Interviewer: An isoleucine on a strand sits at the heart of this site, on an HTH MarR-type domain-containing protein. The binder is a nanobody, numbered sequentially along its chain.

The target sequence is: MSGSESGWTDGLSPSAKLVVKVLEYRGSLTQKEIIEQSRLSGRTVRNALEQLQRAGTVEKGICIEDARQNRYKLTPPVADRIAGGD

The starting nanobody is: QVQLQESGGGLVQPGGSLTLSCAASGYTSGITSFGWFRQAPGKENEGVAAIIVSSGSTTYADSVKGRFTISRDNAKDTVYLRMNSLKPEDTAIYYCASQAQYGGGSVAEIYWGQGTQVTVSS

A model of the two together, with the target as the first chain:
């Protein structure tokens, strides 16, 4: 049983946890789209993404629609753990 | 900090194929993503394809889906754009881009190559 399945989220702020859920549901999003989906402020989303990147939970890539933006997704190890979770 | 050099451009007939290469050098250990953008005369810069280094995840512009493939040599800091079924509207200067994880914030830190010309003409 995956009773410790949320251990990797220990120490994440509530906002970072919400961003993880948004990315889990949507896959890959820009910061603007994360703000829209989470209803968090821009500053809060930016801080959450910085926390998640430092933790190795989220990765960012080039947004081909607008090179000034980043596109964010859960890293494959994290996405795999979530996909297997109860 | 990162230097990008494109190659492989040239003149090709409609329906033809070309493969572009982009070699990254310098401080490459922080690169997290590569992409290809293009600019036709009198047009705005257009994103074509991108790949995330760690996951291999790719994205493509709708105008090139099914015709272009971005890939990376996992042992090198080199990215490719294989272009098939080329059309005159694909004529542009193609630029390699890399994104690095050294900086944070909401704004992408992108390094650009010098560009390589692709001309699709009969």
């Amino acid at each position: 049983m995956s009773g410790s399945e949320s251990g990797w989220t220990d120490g994440l702020s509530p906002s970072a946890k919400l961003v993880v859920k948004v990315l889990e549901y949507r896959g890959s999003l820009t910061q603007k789209e994360i703000i829209e989906q989470s209803r968090l402020s821009g500053r809060t989303v930016r801080n959450a993404l910085e926390q998640l990147q430092r933790a190795g939970t989220v990765e960012k890539g080039i947004c081909i629609e607008d090179a000034r933006q980043n596109r964010y997704k859960l890293t494959p190890p994290v996405a795999d753990r979530i996909a297997g979770g109860d | 900090q990162v230097q990008l050099q494109e190659s492989g451009g040239g003149l090709v007939q409609p329906g033809g194929s070309l493969t572009l290469s982009c070699a990254a050098s310098g401080y490459t250990s922080g690169i997290t993503s590569f992409g290809w953008f293009r600019q036709a005369p009198g047009k705005e810069n257009e994103g074509v394809a991108a790949i995330i280094v760690s996951s291999g995840s790719t994205t493509y512009a709708d105008s090139v889906k099914g015709r272009f493939t971005i890939s990376r040599d996992n042992a090198k800091d080199t990215v490719y754009l294989r272009m098939n079924s080329l059309k005159p509207e694909d004529t542009a200067i193609y630029y390699c881009a890399s994104q690095a994880q050294y900086g944070g914030g909401s704004v992408a830190e992108i390094y650009w190559g010098q560009g390589t010309q692709v001309t699709v003409s009969s």

How do they meet?

Designer: The structures and binding effects here all come from evaluating computer-modelled interfaces, and none is measured. That isoleucine, target Ile62, lies among binder Ser33, Phe37, Ala50 and Gln99. In CDR2, Ile52 rests against target Glu59, Gly61 and Lys73, while binder Ser54 and Ser55 hydrogen-bond to that glutamate. Each candidate is built on and compared with the best design so far, the reference.

Interviewer: Is changing serine 33 to isoleucine, serine 54 to isoleucine and valine 107 to phenylalanine favourable or unfavourable?

Designer: Strongly unfavourable, the prediction says. Both serines give up hydroxyls where they hydrogen-bond to the target, at the Ile62 backbone and Glu59. That may matter, but no reliable complex emerges to show it.

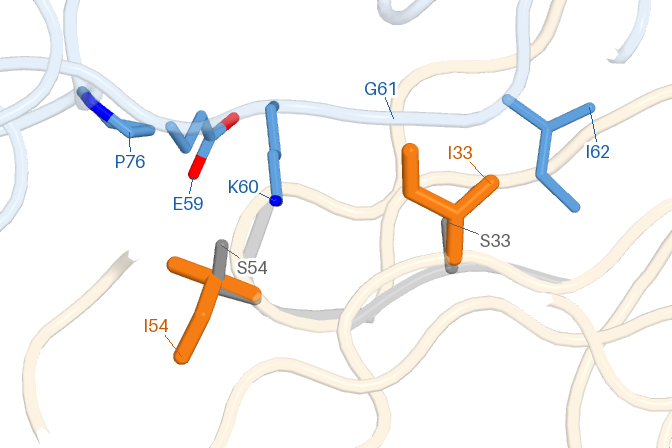
Serine 33 to isoleucine and serine 54 to isoleucine, overlaid on the reference pose, with old side chains gray, new ones orange and target residues, including Glu59 and Ile62, blue. Only one of the repeated predictions is pictured each time, with dashes for its possible hydrogen bonds; only those that persist from model to model count as bonds in the text.

Interviewer: Your verdict on isoleucine 52 to threonine, serine 55 to glutamate and alanine 97 to tyrosine: help, hindrance or neither?

Designer: A major predicted hindrance, with no trustworthy placement. Threonine offers less packing surface, and the new glutamate could repel target Glu59.

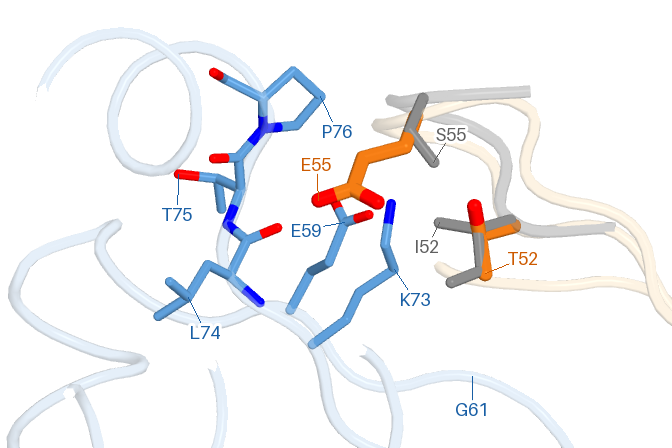
Isoleucine 52 to threonine and serine 55 to glutamate, overlaid on the reference pose near target Glu59 and Lys73.

Interviewer: Is the target bound less tightly after serine 54 to glycine, threonine 59 to asparagine and alanine 97 to glutamate?

Designer: Yes, less tightly in the model. Binder Gly54 loses the bond to target Glu59, and binder Asn59 only grazes target Ile64, where threonine packs. The new glutamate puts a charged side chain against hydrophobic target Ile62, plausibly a poor match.

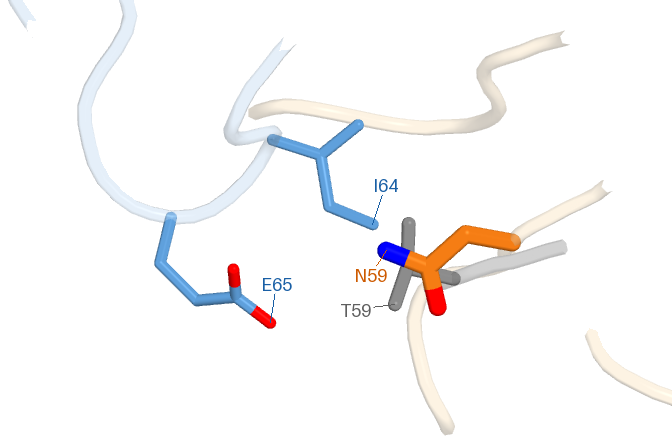
Threonine 59 to asparagine, beside target Ile64 and Glu65.

Interviewer: I only have budget for improvements. Does phenylalanine 34 to leucine, with alanine 50 to tyrosine and serine 98 to tyrosine, qualify?

Designer: It doesn't; predicted binding goes down. Binder Tyr50 reaches target Gly61 and Ile64 and bonds to the Ile62 backbone. But binder Ser33 loses its own bond there, and Phe37 leaves target Ile64, suggesting that the added bulk displaces existing contacts.

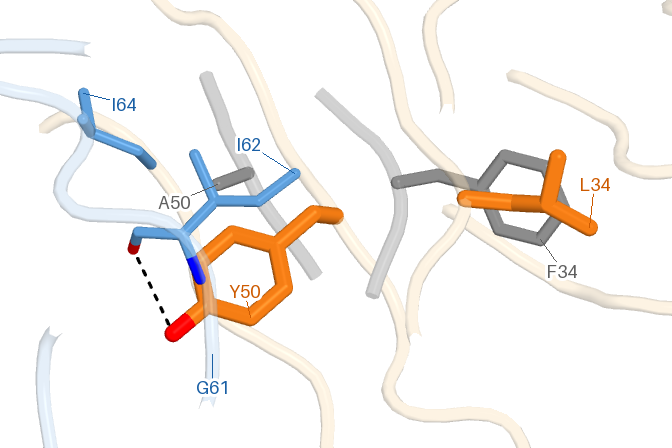
Alanine 50 to tyrosine and phenylalanine 34 to leucine, with target Gly61, Ile62 and Ile64.

Interviewer: Is the candidate with phenylalanine 34 to methionine, serine 55 to arginine and glycine 105 to asparagine a downgrade?

Designer: Yes, a steep computed downgrade. Replacing Ser55, a partner of target Glu59, is one possible cause, but the complex is too uncertain to assign blame.

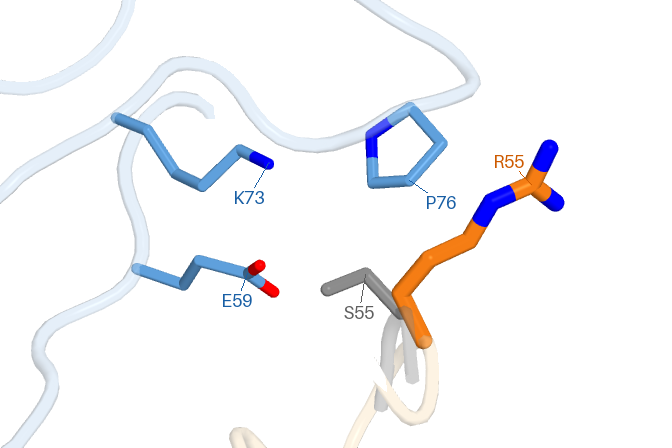
Serine 55 to arginine, with target Glu59, Lys73 and Pro76.

Interviewer: Would glycine 35 to glutamine, serine 55 to glycine and glycine 105 to glutamate be a gain or a loss?

Designer: A large predicted loss, without a dependable pose. The Ser55 hydroxyl disappears, and glutamine might crowd target Ile62, which binder Gly35 just brushes.

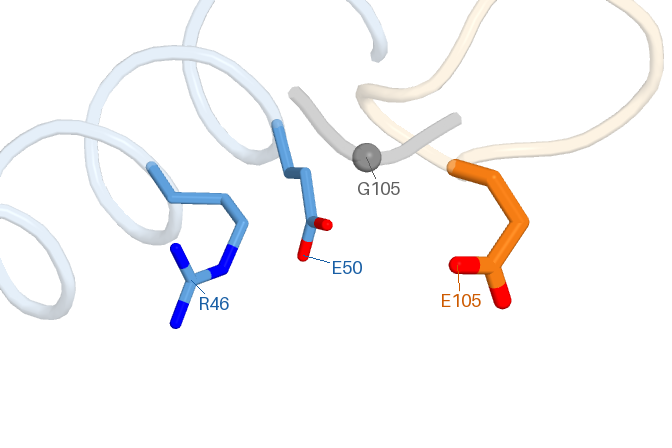
Glycine 105 to glutamate, overlaid on the reference pose near target Arg46 and Glu50.

Interviewer: Favourable or unfavourable: alanine 97 to tryptophan, serine 106 to alanine and isoleucine 110 to methionine?

Designer: Very unfavourable, as modelled. In the reference, CDR3 residues Ala97 and Ile110 lightly touch target Ile62. Tryptophan may not fit there, though the new contacts cannot be established.

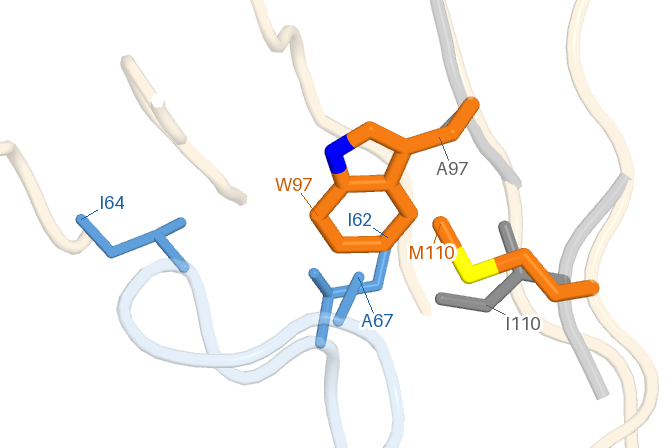
Isoleucine 110 to methionine and alanine 97 to tryptophan, overlaid on the reference pose near target Ile62 and Ala67.

Interviewer: Do isoleucine 52 to arginine, serine 57 to alanine and glycine 105 to isoleucine help or hinder?

Designer: They are expected to hinder badly, and no convincing arrangement appears. Binder Ile52 and Ser57 both lean on target Lys73, so arginine could bring like charges together.

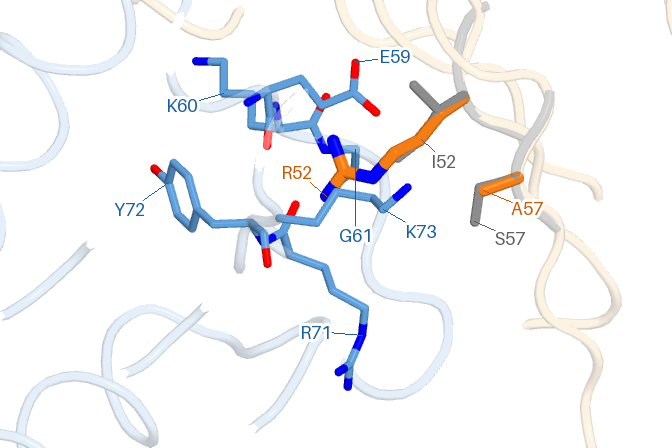
Isoleucine 52 to arginine and serine 57 to alanine, overlaid on the reference pose near target Glu59 and Lys73.

Interviewer: Does isoleucine 52 to tyrosine alone loosen binding?

Designer: No, predicted binding tightens, and this becomes the reference. The ring meets the same target Glu59, Gly61 and Lys73, perhaps lying better over glycine, which has no side chain. Binder Thr32 and Gln101 gain hydrogen bonds to target Lys60, although binder Ser54 loses its bond and Ser57 its packing.

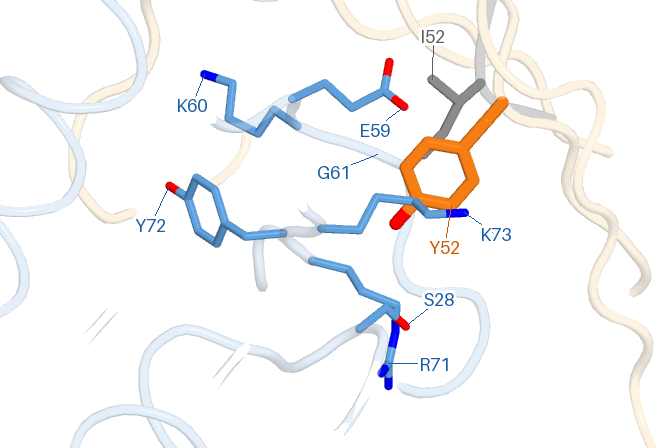
Isoleucine 52 to tyrosine, with target Glu59, Gly61 and Lys73.

Interviewer: Does threonine 32 to isoleucine, with tyrosine 52 to glycine and isoleucine 110 to leucine, earn a place in my budget?

Designer: It doesn't; computed binding is flat, so the reference stays. Binder Ile32 trades a hydrogen bond for packing against target Lys60, Leu110 keeps the same partners, and Gly52 makes no lasting contact. Binder Ser33 also loses its bond. The contacts don't explain why so little changes overall.

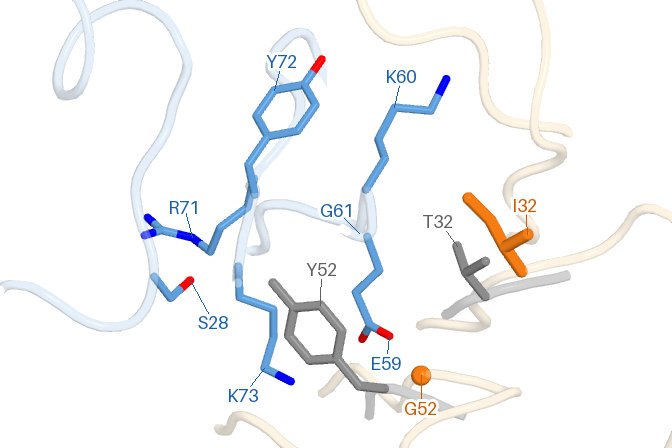
Tyrosine 52 to glycine and threonine 32 to isoleucine, with target Lys60, Gly61 and Lys73.

Interviewer: Should I consider threonine 32 to leucine, glutamine 99 to leucine and serine 106 to threonine a downgrade?

Designer: No, a predicted upgrade, and all three carry forward. In CDR3, Leu99 gives up glutamine's hydrogen bonds but nestles against target Lys60, Gly61, Ile62 and Asn70. In CDR1, Leu32 lies against that lysine, while binder Thr106 bonds to it through its own backbone and touches target Glu50. Nonpolar packing may outweigh the lost bonds, but no single change can take the credit.

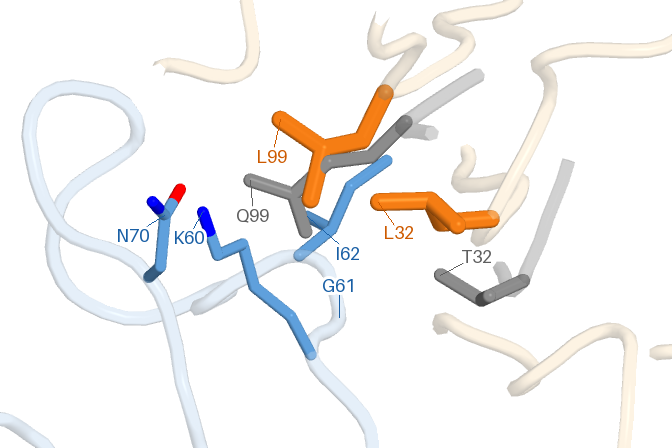
Glutamine 99 to leucine and threonine 32 to leucine, with target Lys60, Ile62 and Asn70.

Interviewer: Gain or loss for serine 33 to arginine, tyrosine 52 to leucine and leucine 99 to asparagine?

Designer: A heavy loss in the prediction, leaving the pose unresolved. All three original residues meet target Gly61, so changing their size and polarity together probably disrupts the central fit.

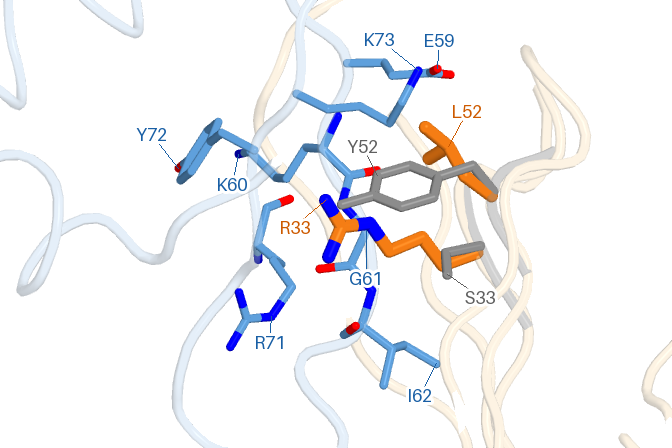
Tyrosine 52 to leucine and serine 33 to arginine, overlaid on the reference pose near target Gly61 and Ile62.

Interviewer: Is tyrosine 52 to leucine favourable alongside serine 55 to lysine and alanine 97 to methionine?

Designer: It is predicted to be highly unfavourable, with no credible complex. In the reference, Tyr52 bonds to the backbone of target Arg71, and binder Ser55 to target Glu59. Losing those side chains may contribute, as may extra bulk near target Ile62.

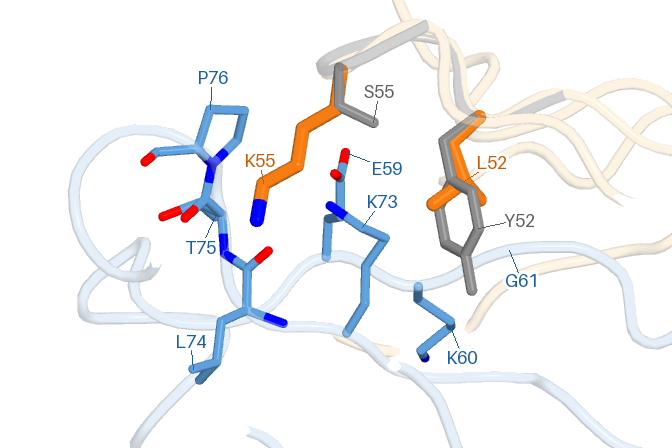
Tyrosine 52 to leucine and serine 55 to lysine, overlaid on the reference pose near target Glu59 and Lys73.

Interviewer: What is your verdict on phenylalanine 34 to methionine, serine 54 to arginine and glycine 104 to serine?

Designer: A help, by prediction, making this the reference. Where serine hardly reaches target Glu59, binder Arg54 bonds to it through its own backbone and also rests on target Thr75. Binder Met34 and Ser104 make only glancing contacts. Arginine is a plausible contributor, but its effect isn't isolated.

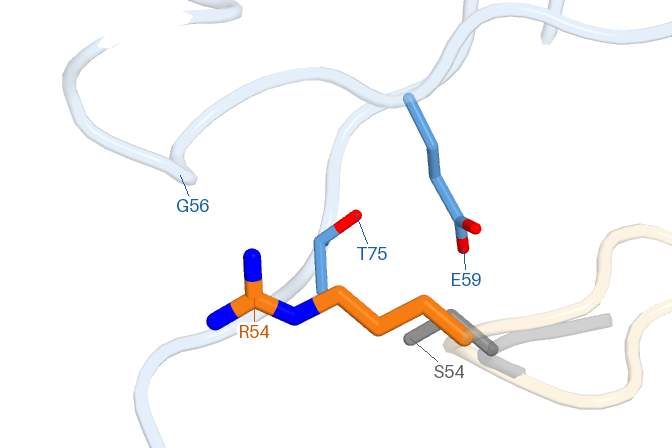
Serine 54 to arginine, with target Gly56, Glu59 and Thr75.

Interviewer: Is the target held less tightly after tyrosine 52 to phenylalanine, serine 57 to lysine and leucine 99 to threonine?

Designer: Yes, far less tightly in the model. The ring keeps its packing, but binder Thr99 misses target Lys60 and Asn70, and binder Gln101 loses its bonds to target Gln53 and Lys60. The new lysine also sits against target Lys73, possibly adding repulsion.

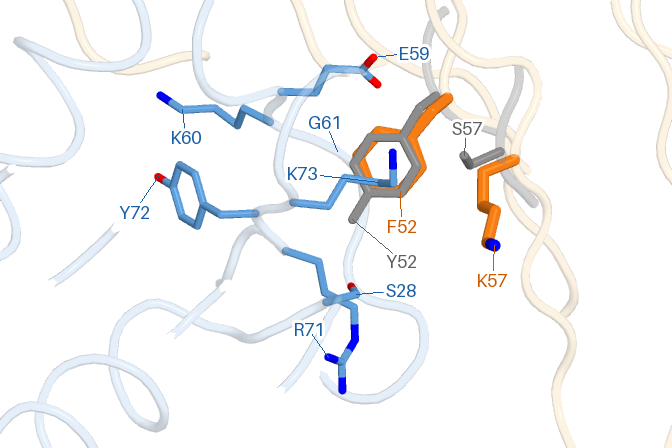
Tyrosine 52 to phenylalanine and serine 57 to lysine, with target Glu59, Arg71 and Lys73.

Interviewer: Does leucine 99 to serine alone qualify as an improvement?

Designer: It doesn't; expected binding falls sharply. Serine keeps only target Ile62, losing Lys60, Gly61 and Asn70. This single change points to the value of leucine's hydrophobic bulk.

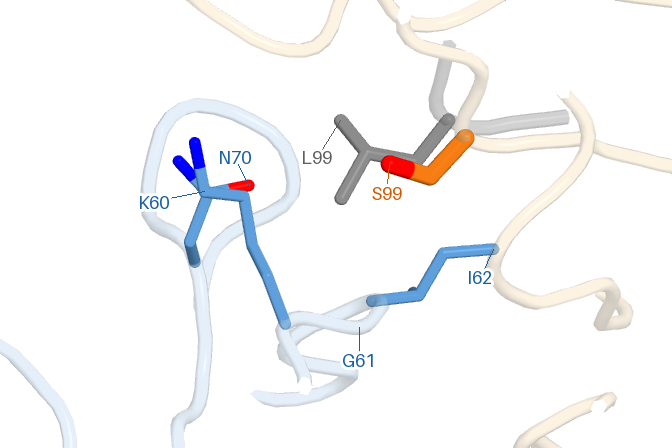
Leucine 99 to serine, with target Lys60, Gly61, Ile62 and Asn70.

Interviewer: Is tyrosine 52 to tryptophan a downgrade?

Designer: Yes, a modelled downgrade. Tryptophan keeps tyrosine's partners and adds target Arg71 and Tyr72, so the contacts alone don't account for it. Touching more need not mean fitting better.

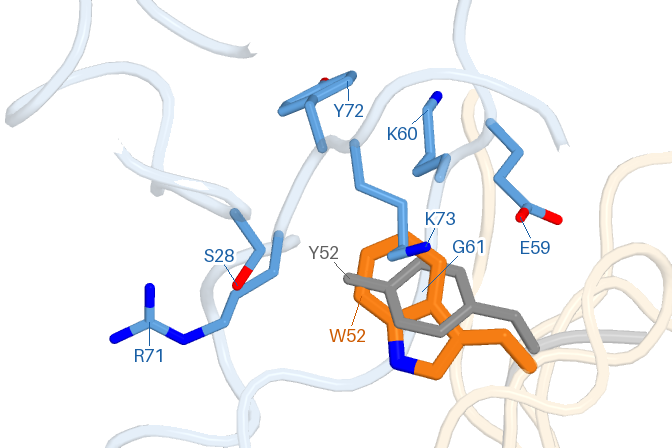
Tyrosine 52 to tryptophan, with target Gly61, Arg71 and Tyr72.

Interviewer: Would tyrosine 52 to histidine be a gain or a loss?

Designer: A predicted loss. The smaller, more polar ring retains target Glu59 and Lys73 but leaves Lys60 and Gly61, apparently covering the strand less well.

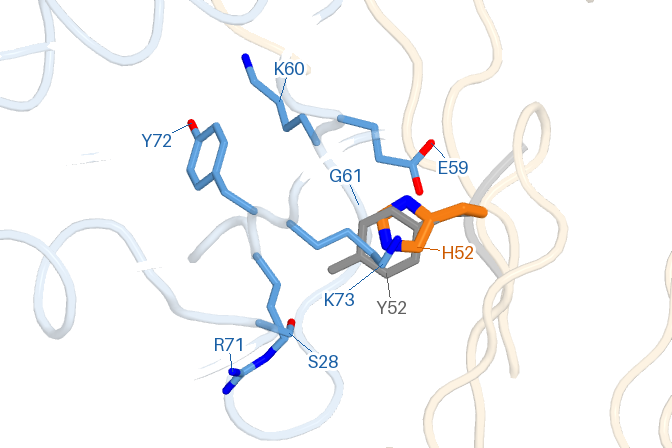
Tyrosine 52 to histidine, with target Glu59, Lys60, Gly61 and Lys73.

Interviewer: Which design comes out best?

Designer: The one carrying threonine 32 to leucine, phenylalanine 34 to methionine, isoleucine 52 to tyrosine, serine 54 to arginine, glutamine 99 to leucine, glycine 104 to serine and serine 106 to threonine. It is predicted to bind far better than the start, with a confidently modelled interface.

Its sequence is: QVQLQESGGGLVQPGGSLTLSCAASGYTSGILSMGWFRQAPGKENEGVAAIYVRSGSTTYADSVKGRFTISRDNAKDTVYLRMNSLKPEDTAIYYCASLAQYGSGTVAEIYWGQGTQVTVSS

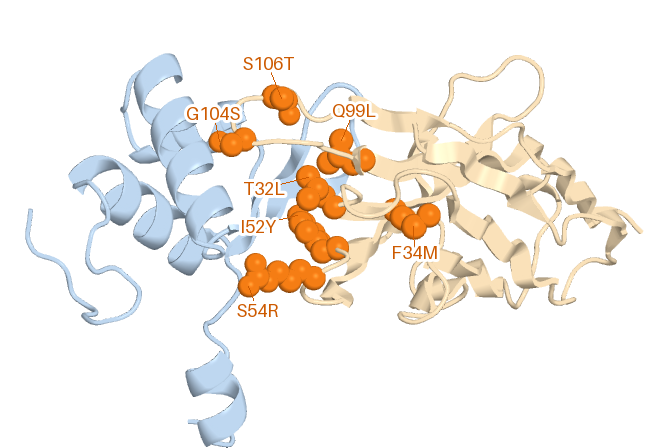
The whole final complex, with the target pale blue, the binder pale orange and side chains that differ from the start as orange spheres.

Interviewer: What does this target want from a binder?

Designer: The predictions favour close packing along the target strand from Glu59 to Ile62. On the binder, single changes support leucine at 99 over serine, and tyrosine at 52 over isoleucine, tryptophan or histidine, although glycine there is tolerated in one combination. Small Ser33 and Ala50 join hydrophobic Phe37 and Ile110 around target Ile62, and binder Leu32 covers target Lys60. Hydrogen bonds flank that packing, from binder Arg54 and Ser55 to target Glu59, and from binder Gln101 to target Gln53 and Lys60.

They argue most clearly against a small polar residue at binder position 99. More tentatively, since these changes only appear in combinations, they disfavour replacing Ser55, enlarging positions 33, 50 or 97, and placing positive charge beside target Lys73.